The binder covered a surface made mostly of beta strands and their connecting loops, where exposed hydrophobic side chains lay among polar and acidic ones. This surface belonged to the target, a DUF2460 domain-containing protein from Negativicutes.

Target sequence: MAIGFHEVQFPVDISYASTGGPCYSTDITIMKNGTEQRNINFTYPRCKYNAALGVKTEVQMAEVIRFFHARKGRGFGFRYKDWTDYQLTHELIALGDGQKNKFQIIKTYTSGGFSTVREIKKPVSGTLTVFLDSTPETGWICDYTTGVITFTTPPESGKGIYCTGEFDVPVRFDTDEMNISMMEGDFFNWTSIPLVELRGSGI

The binder was an 85-residue, three-helix minibinder that started as: SNEEEEKELERKMKELNELSNELIEEIVKELLPEDASEKEKEKFRDDSLHVLMVLAHTQGIPNTDVKEIAKVAKNFIKKKFRESR

Backbone model:
């Protein structure tokens, strides 16, 4: 288990109605002649979410409060289901070479001749099917905390390794403060519950 | 550090994505008939780019041999094209 990450899932009924999606950081410089220069600070997006709209009941708010305390605000990451982007559908994740037996699950986003690769670190246990070309395989295991698939026998050269299943986004709360007093008297005026995707080691 | 390694990987993946265009056009000319629709050509380009990016990512970037990736990608794409007919 990585330091600073809890392998627990944010209540999925709350994430269902939540908002959010991919986020980039771009520096823009406007020159005196009116042209602009753009500098992209992130190669991959870091998703951001607001779970406040998904909290509709006192029971749900109590769940979020307990969840927040257990993660100590920003202190520990957790699993979040992004219902707008949570599936792999026969996704090509690698090609076999007859030697390598470990493969990181990835998802590739391609549009108009440009592409971004995203590592899928938190696949959901019990949802994965792995294929060599079109043939389902059983001789593999997955570390669901890292998204690494290990084959008993290295896939043959020229075989496509594909994956179908579900994944979560590793996130943390993006605040150390939650206004608990509003919940007692103003429950129906939901506070912002900001979440941000985690990257790198420690997830 | 892993953060520095991830940033370097991300940078090289971006560079490879930009360099892939010429290679993909070569594959399109080799495998698709000239009378294929622009929509069919565009889909084939996107599918081919997907394979190239997966190969580049899974083989590790600092020592990626672009010519070897191109050869492997072409063979795989030809196989997939035949299987879809």
């Amino acid at each position: 288990m990585a330091i600073g990450f809890h392998e627990v899932q944010f209540p999925v009924d709350i994430s269902y109605a939540s908002t959010g999606g991919p986020c980039y950081s771009t520096d823009i410089t406007i020159m005196k002649n009116g042209t602009e220069q753009r500098n992209i600070n992130f190669t991959y997006p870091r998703c951001k979410y607001n779970a406040a709209l998904g909290v509709k009941t006192e029971v749900q708010m109590a769940e979020v409060i307990r969840f927040f305390h257990a993660r100590k605000g920003r202190g520990f990451g957790f699993r979040y289901k992004d219902w707008t982007d949570y599936q792999l559908t026969h996704e090509l994740i690698a090609l076999g070479d007859g030697q390598k037996n470990k493969f990181q699950i990835i998802k590739t986003y391609t549009s108009g001749g440009f592409s971004t690769v995203r590592e899928i670190k938190k696949p959901v246990s019990g949802t994965l099917t792995v294929f060599l070309d079109s043939t389902p395989e059983t001789g593999w295991i997955c570390d669901y905390t890292t998204g690494v698939i290990t084959f008993t026998t290295p896939p043959e050269s020229g075989k496509g390794i594909y994956c179908t299943g579900e994944f979560d986004v590793p996130v943390r709360f993006d605040t150390d403060e939650m206004n608990i007093s509003m919940m007692e008297g103003d429950f129906f005026n939901w506070t912002s519950i900001p979440l941000v995707e985690l990257r790198g080691s420690g997830i | 550090s892993n953060e520095e390694e991830e940033k370097e990987l991300e940078r090289k993946m971006k560079e490879l994505n930009e360099l892939s265009n010429e290679l993909i056009e070569e594959i399109v000319k080799e495998l698709l008939p000239e009378d294929a629709s622009e929509k069919e050509k565009e889909k084939f380009r996107d599918d081919s780019l997907h394979v190239l990016m997966v190969l580049a990512h899974t083989q590790g970037i600092p020592n990626t041999d672009v010519k070897e990736i191109a050869k492997v990608a072409k063979n795989f794409i030809k196989k997939k094209f035949r299987e879809s007919r």

Its second helix lay across the target's strands, from Glu91 and Leu92 to Val117 and Glu119, and its third helix reached target Leu95, Asp133 and Gly158. All structures and outcomes here were computed by prediction, and none was measured in an assay. Each trial was compared with the parent sequence, meaning the best design up to that point.

Trial 1 changed binder leucine 55 to alanine in the second helix, where the leucine had rested against target Leu95. The modelled interaction got stronger, and the variant became the parent sequence. Ala55 only grazed Leu95, but binder Thr58 gained a hydrogen bond to that residue's backbone and a contact with target Phe103, while binder His57 reached target Gln104. The smaller side chain probably let this end of the helix settle against the strands.

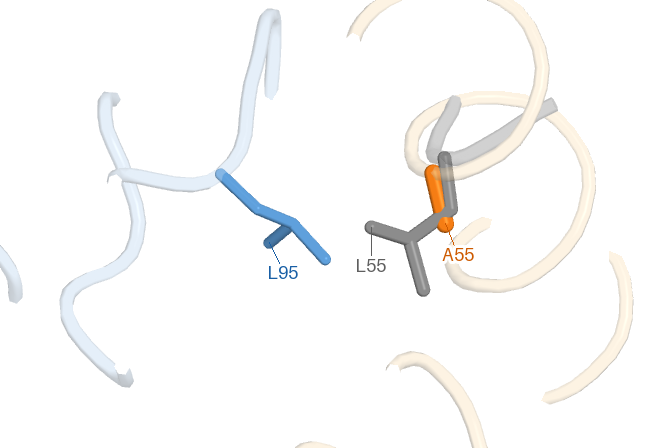
Leucine 55 to alanine beside target Leu95, with the old side chain gray, the new one orange and the target blue. Only one of the repeated predictions is pictured each time, with dashes for its possible hydrogen bonds; only those that persist from model to model count as bonds in the text.

Trial 2 combined aspartate 46 to isoleucine with lysine 79 to asparagine. Asp46, in the second helix, had touched target Thr110 and hydrogen-bonded to the Gly113 backbone. Lys79, in the third, had formed a salt bridge with target Asp133 and a hydrogen bond to the Gly158 backbone. The pair scored below the parent sequence. Ile46 kept only the Thr110 contact and Asn79 had no lasting partner, so lost polar interactions at either site could have been responsible.

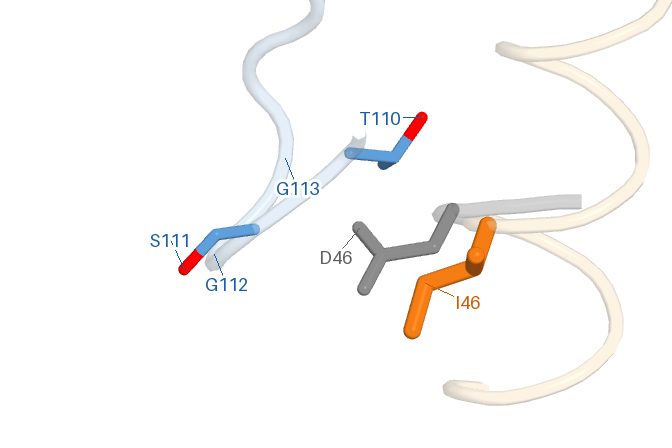
Aspartate 46 to isoleucine, with target Thr110 through Gly113.

Trial 3 altered the second helix: glutamate 42 to phenylalanine, aspartate 46 to serine, valine 54 to leucine and histidine 57 to phenylalanine. Glu42 and Asp46 had faced the target's Gly112–Gly113 loop, Val54 had sat on target Leu92, Ile93 and Ala94, and His57 had hydrogen-bonded to target Glu119. The modelled interface deteriorated sharply. The binder could not be placed reliably, leaving no contacts to explain the result.

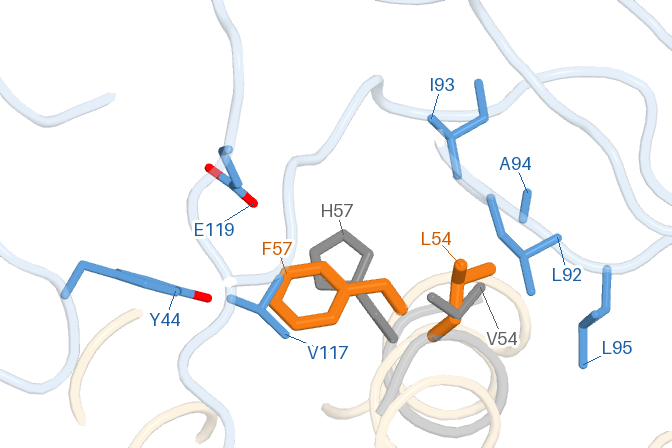
Valine 54 to leucine and histidine 57 to phenylalanine, near target Leu92 through Leu95, Val117 and Glu119.

Trial 4 changed lysine 39 to glutamate, histidine 50 to asparagine, threonine 58 to asparagine and lysine 79 to arginine. Lys39 had no regular partner, while His50 had bonded to target Glu91, Thr58 to the Leu95 backbone and Lys79 to Asp133. The variant scored about level with the parent sequence and was not kept. Asn50 lost the Glu91 bond, Asn58 switched to the backbone of target Ile93, and Arg79 preserved the salt bridge. Small gains and losses may have cancelled.

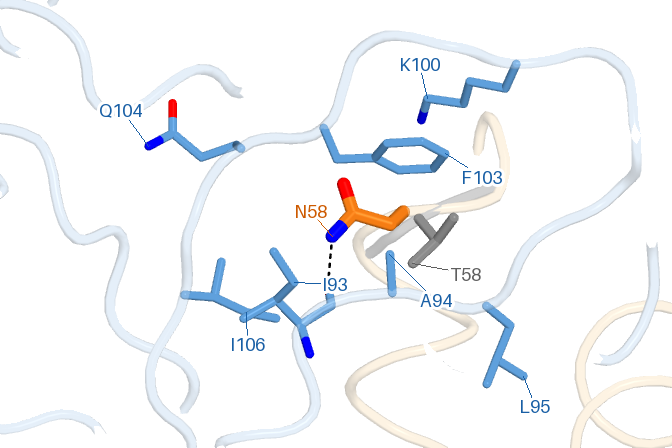
Threonine 58 to asparagine, among target Ile93, Ala94, Leu95, Lys100 and Phe103.

Trial 5 paired alanine 55 to phenylalanine, beside target Leu95, with lysine 79 to serine, opposite target Asp133 and Gly158. This was computed to be strongly unfavorable. Phe55 leaned on Leu95, but binder Thr58 lost its bond to that backbone, and Ser79 fell out of contact. Renewed bulk at 55 and the missing salt bridge were both plausible causes.

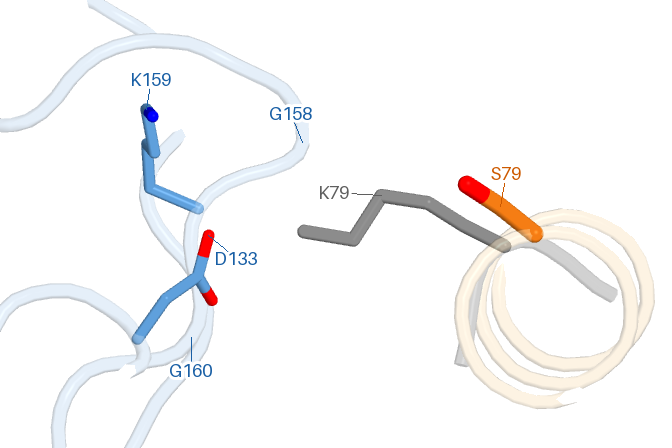
Lysine 79 to serine, with target Asp133 and Gly158 through Gly160.

In trial 6, the substitutions were valine 54 to tryptophan, over target Leu92 through Ala94, and valine 72 to phenylalanine, where the third helix had brushed target Leu95. The modelled interaction got much weaker, and no dependable binding arrangement emerged. Tryptophan may have been too large to fit between helix and strand, although it was not tested alone.

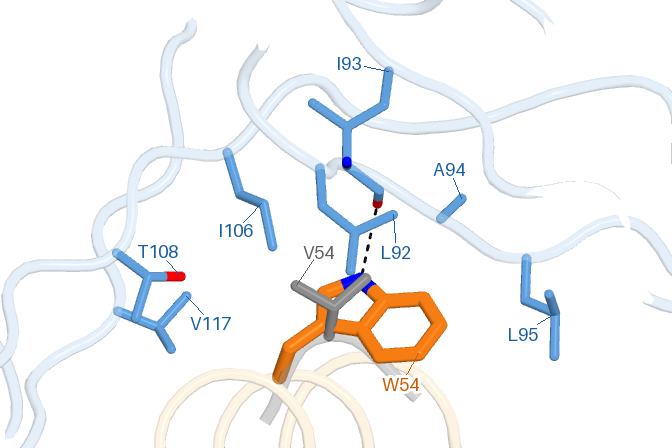
Valine 54 to tryptophan, facing target Leu92 through Leu95 and Ile106.

Trial 7 changed leucine 49 to serine, histidine 50 to serine, valine 54 to methionine and phenylalanine 76 to serine. On the target, Leu49 had covered Thr110 and Gly113 through Ser115, His50 had bonded to Glu91, Val54 had met Leu92 through Ala94, and Phe76 had spanned Leu92, Leu95, Gly158 and Gly160. The variant scored far below the parent sequence. Ser49 and Ser50 formed hydrogen bonds with target Ser115, and Met54 spread further, but Ser76 retained only Leu95. The new bonds apparently could not make up for the lost hydrophobic packing.

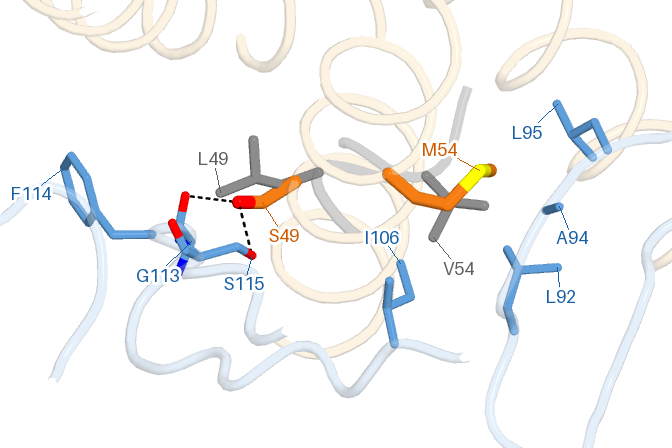
Valine 54 to methionine and leucine 49 to serine, with target Leu92, Ile106 and Gly113 through Ser115.

Trial 8 brought together glutamate 42 to threonine, aspartate 46 to threonine, phenylalanine 76 to serine and lysine 79 to glycine. The acidic residues had bordered the target's Gly112–Gly113 loop, Phe76 had covered target Leu92 and Leu95, and Lys79 had paired with Asp133. A large deterioration of the modelled interface followed. The threonines made little or no contact, Gly79 made none that lasted, and Ser76 offered only a bond to the target's Gly158 backbone. Both helices probably lost support.

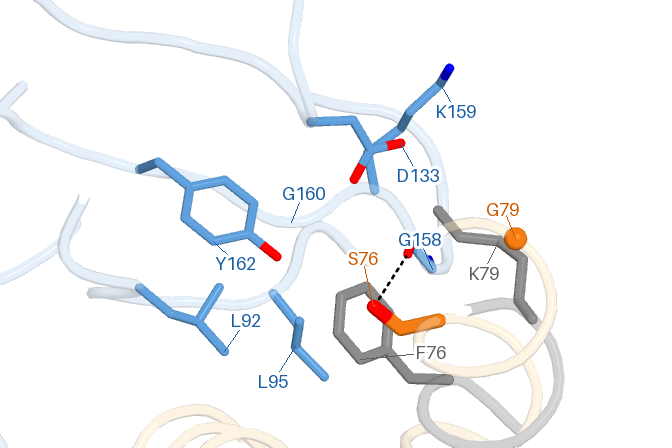
Phenylalanine 76 to serine and lysine 79 to glycine, near target Leu92, Leu95, Asp133 and Gly158.

Trial 9 changed glutamate 42 to glutamine, at the edge of target Gly112, and phenylalanine 76 to leucine, over target Leu92, Leu95, Gly158 and Gly160. The combination was computed to be unfavorable. Gln42 stayed peripheral, while Leu76 lost Gly158 and kept the rest. The broad aromatic ring likely covered this glycine-rich surface better than a branched chain could.

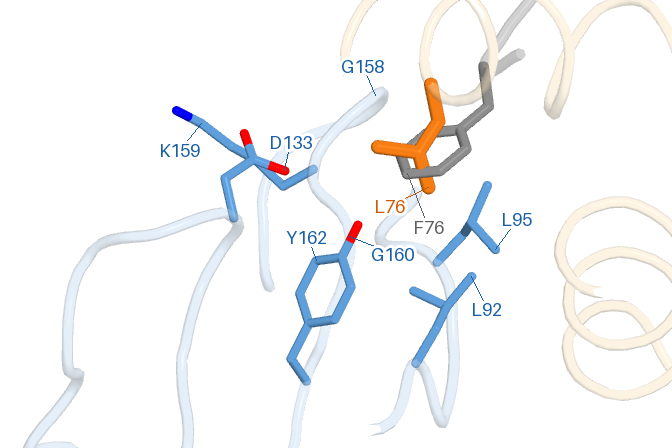
Phenylalanine 76 to leucine, with target Leu92, Leu95, Gly158 and Gly160.

Trial 10 introduced valine 54 to lysine, histidine 57 to asparagine, threonine 58 to lysine and lysine 79 to histidine. The old residues had engaged target Leu92 through Ala94, Glu119, the Leu95 backbone and Asp133, respectively. The design scored far below the parent sequence, and its position on the target was uncertain. Burying a charge at 54 against hydrophobic side chains was one possible cost.

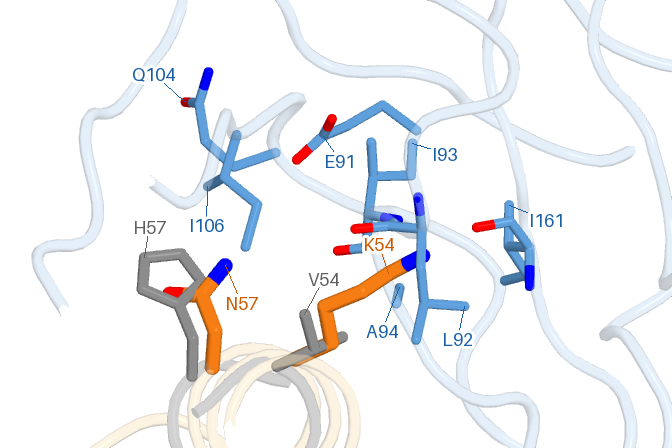
Valine 54 to lysine and histidine 57 to asparagine, laid onto the parent sequence's pose near target Leu92, Gln104 and Ile106.

Trial 11 changed isoleucine 27 to leucine at a first-helix position with no persistent target contact. The modelled interaction was essentially unchanged, and the parent sequence stayed. Leu27 also found no partner, consistent with a conservative exchange outside the interface.

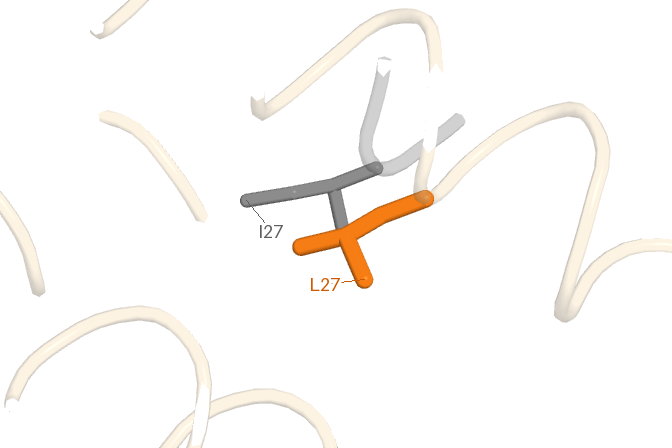
Isoleucine 27 to leucine, with no target residue near enough to draw.

Trial 12 combined methionine 53 to alanine, glutamine 59 to methionine, valine 66 to proline and lysine 79 to arginine. Met53 had lain on target Val117 and Lys79 had bonded to target Asp133 and Gly158, while the others had no regular partners. The modelled interface improved, and all four substitutions were carried forward. Ala53 only skimmed the surface, Arg79 kept the lysine's bonds, binder His50 gained a hydrogen bond to target Thr110, and binder Val54 reached target Ile106. Less bulk at 53 may have seated the helix better, but no substitution was isolated.

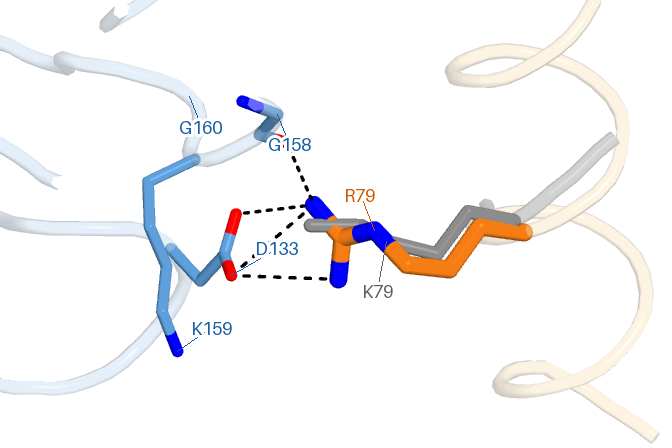
Lysine 79 to arginine, opposite target Asp133 and Gly158 through Gly160.

Trial 13 changed valine 54 to isoleucine and phenylalanine 76 to threonine. Val54 had contacted target Leu92 through Ala94 and Ile106, and Phe76 had covered target Leu92, Leu95 and Gly160. The modelled interaction became far weaker. Ile54 added Leu95, but Thr76 hardly reached the target, and binder His57 lost its hydrogen bond to target Glu119. Removal of the ring was a likely contributor, though the larger residue at 54 could also have shifted the helix.

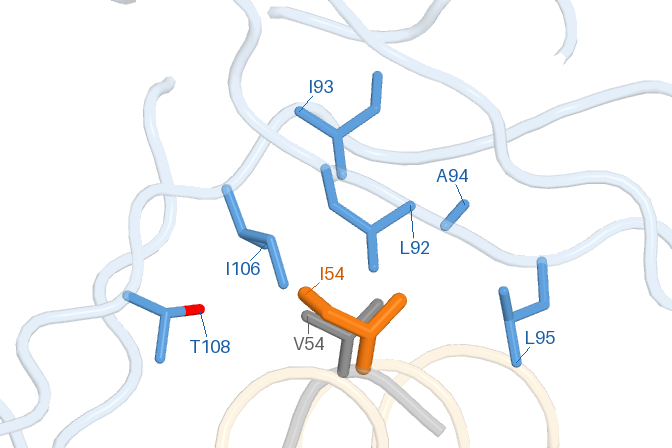
Valine 54 to isoleucine, with target Leu92 through Leu95, Ile106 and Thr108.

Trial 14 made two third-helix substitutions, valine 72 to lysine and lysine 80 to histidine. Val72 had lightly touched target Leu95, and Lys80 had formed a salt bridge with target Asp133. The variant scored above the parent sequence and replaced it. Lys72 lay along Leu95 and hydrogen-bonded to the target's Gly96 backbone, a role suited to a long nonpolar stem with a polar tip. His80 rested against Asp133 and hydrogen-bonded to it, while binder Arg79 lost its bonds to target Asp133 and Gly158. Either substitution could have supplied the gain.

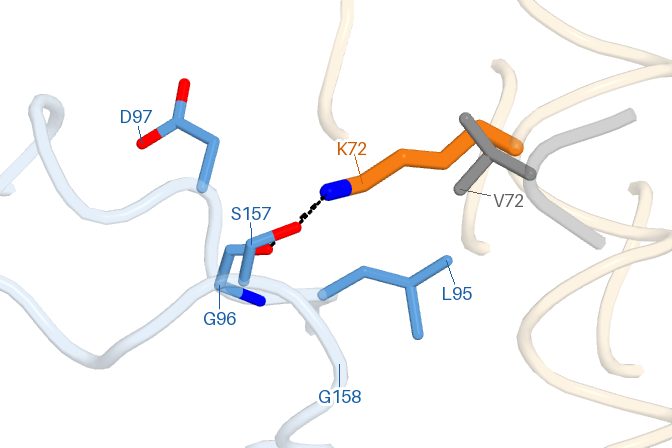
Valine 72 to lysine, beside target Leu95, Gly96 and Asp97.

Trial 15 changed aspartate 46 to histidine, valine 51 to tryptophan, threonine 58 to glutamate and lysine 72 to tyrosine. Asp46 had by then paired with target Arg38 as well as the Gly112–Gly113 backbone. Val51 had grazed target Leu92, and Thr58 and Lys72 had bonded to the target backbone at Leu95 and Gly96. The set was computed to be highly unfavorable and gave no trustworthy placement. Crowding and lost hydrogen bonds were possible reasons.

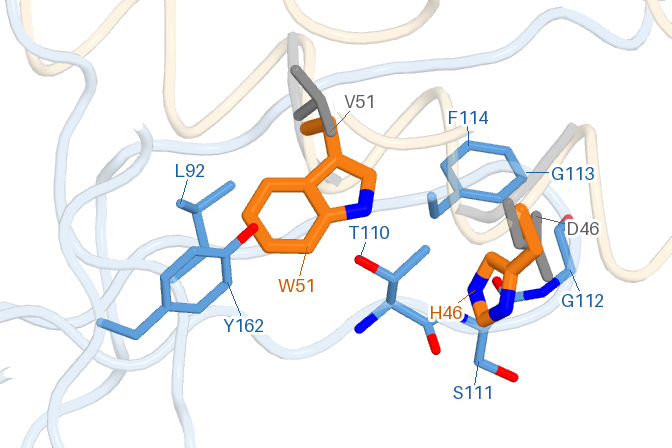
Aspartate 46 to histidine and valine 51 to tryptophan, laid onto the parent sequence's pose near target Leu92 and Thr110 through Phe114.

Trial 16 paired methionine 13 to glutamate with lysine 72 to valine. Met13, in the first helix, had touched target Phe42, and Lys72 had engaged target Leu95 and Gly96. The modelled interaction got weaker. Glu13 lost contact, and Val72 could neither cover Leu95 well nor make the Gly96 bond. This suggested a useful role for Met13, Lys72 or both.

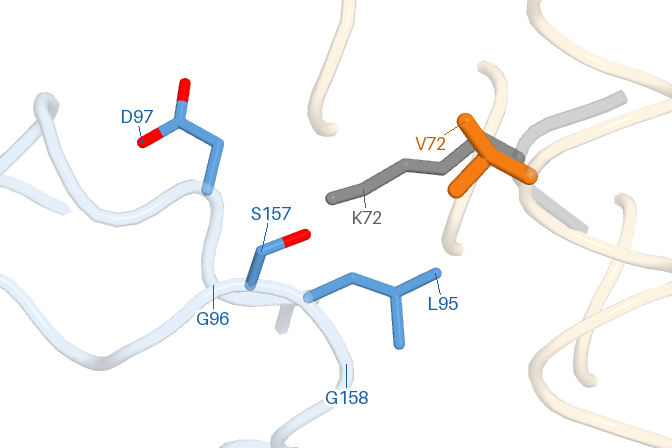
Lysine 72 to valine, with target Leu95 through Asp97, Ser157 and Gly158.

Trial 17 changed alanine 56 to isoleucine and arginine 79 to aspartate, at positions that had rested on target Phe42 and Gly158, respectively. The modelled interface deteriorated greatly. Neither new residue held a contact, and binder Met13 and Leu49 lost target Phe42 and Ile40. Isoleucine may have displaced that segment of the target, and aspartate may have been repelled by target Asp133.

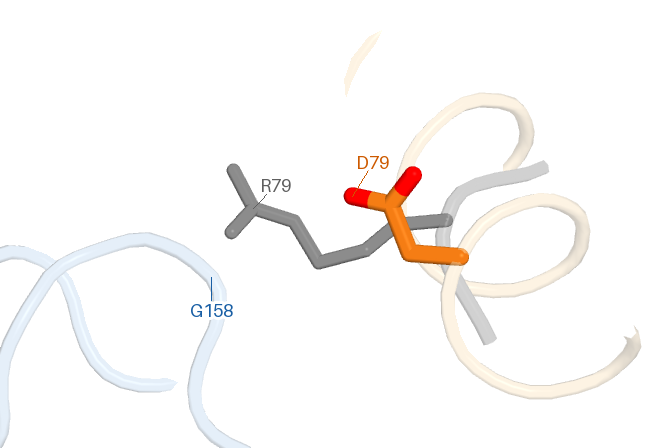
Arginine 79 to aspartate, beside target Gly158.

Trial 18 changed arginine 79 to leucine, where the arginine had lain against target Gly158. The variant scored about the same as the parent sequence and was not adopted. Leu79 kept that contact, suggesting that a positive charge here was dispensable once binder His80 engaged target Asp133.

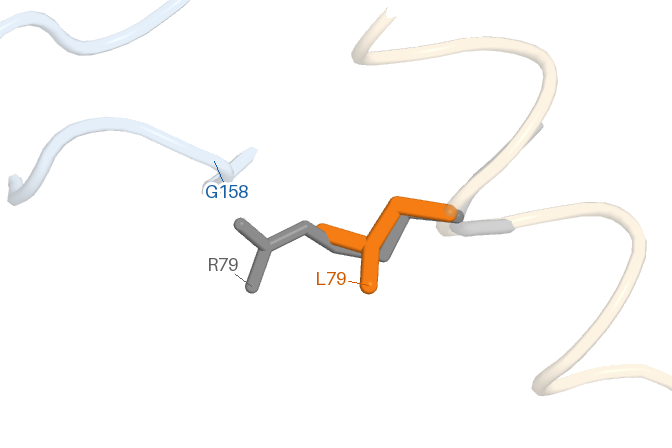
Arginine 79 to leucine, beside target Gly158.

The best design was the one from trial 14, which scored far above the start. It carried Ala53, Ala55, Met59, Pro66, Lys72, Arg79 and His80, and its interface was predicted with confidence.

Final sequence: SNEEEEKELERKMKELNELSNELIEEIVKELLPEDASEKEKEKFRDDSLHVLAVAAHTMGIPNTDPKEIAKKAKNFIKRHFRESR

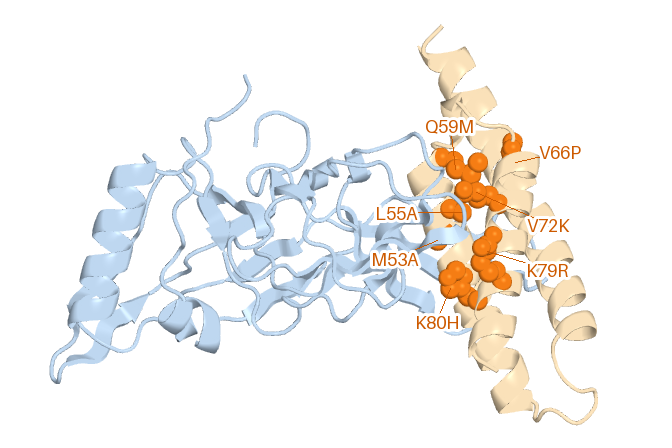
The whole final complex, with the target pale blue, the binder pale orange and the side chains that differ from the start as orange spheres.

Overall, the predictions favored a binder that covered target Leu92 through Leu95 with a compact valine at 54 and an aromatic ring at 76, with a leucine at 49 over target Gly113 through Ser115. Every variant replacing one of these scored lower, though always with other substitutions present. Alanine was favored over leucine at binder position 55, and small residues also appeared to suit 53 and 56, on less direct evidence.

Around that core, the favored designs matched the target's polar groups. Binder Asp46 met target Arg38 and the Gly112–Gly113 loop, His50 met target Glu91, and His57 met target Glu119. Binder Thr58 and Lys72 bonded to the target backbone at Leu95 and Gly96, and a basic or hydrogen-bonding side chain at 79 or 80 served target Asp133. The predictions argued against bulk or charge at 54, large residues at 55 and 56, a small polar residue at 76, and an acidic one at 79.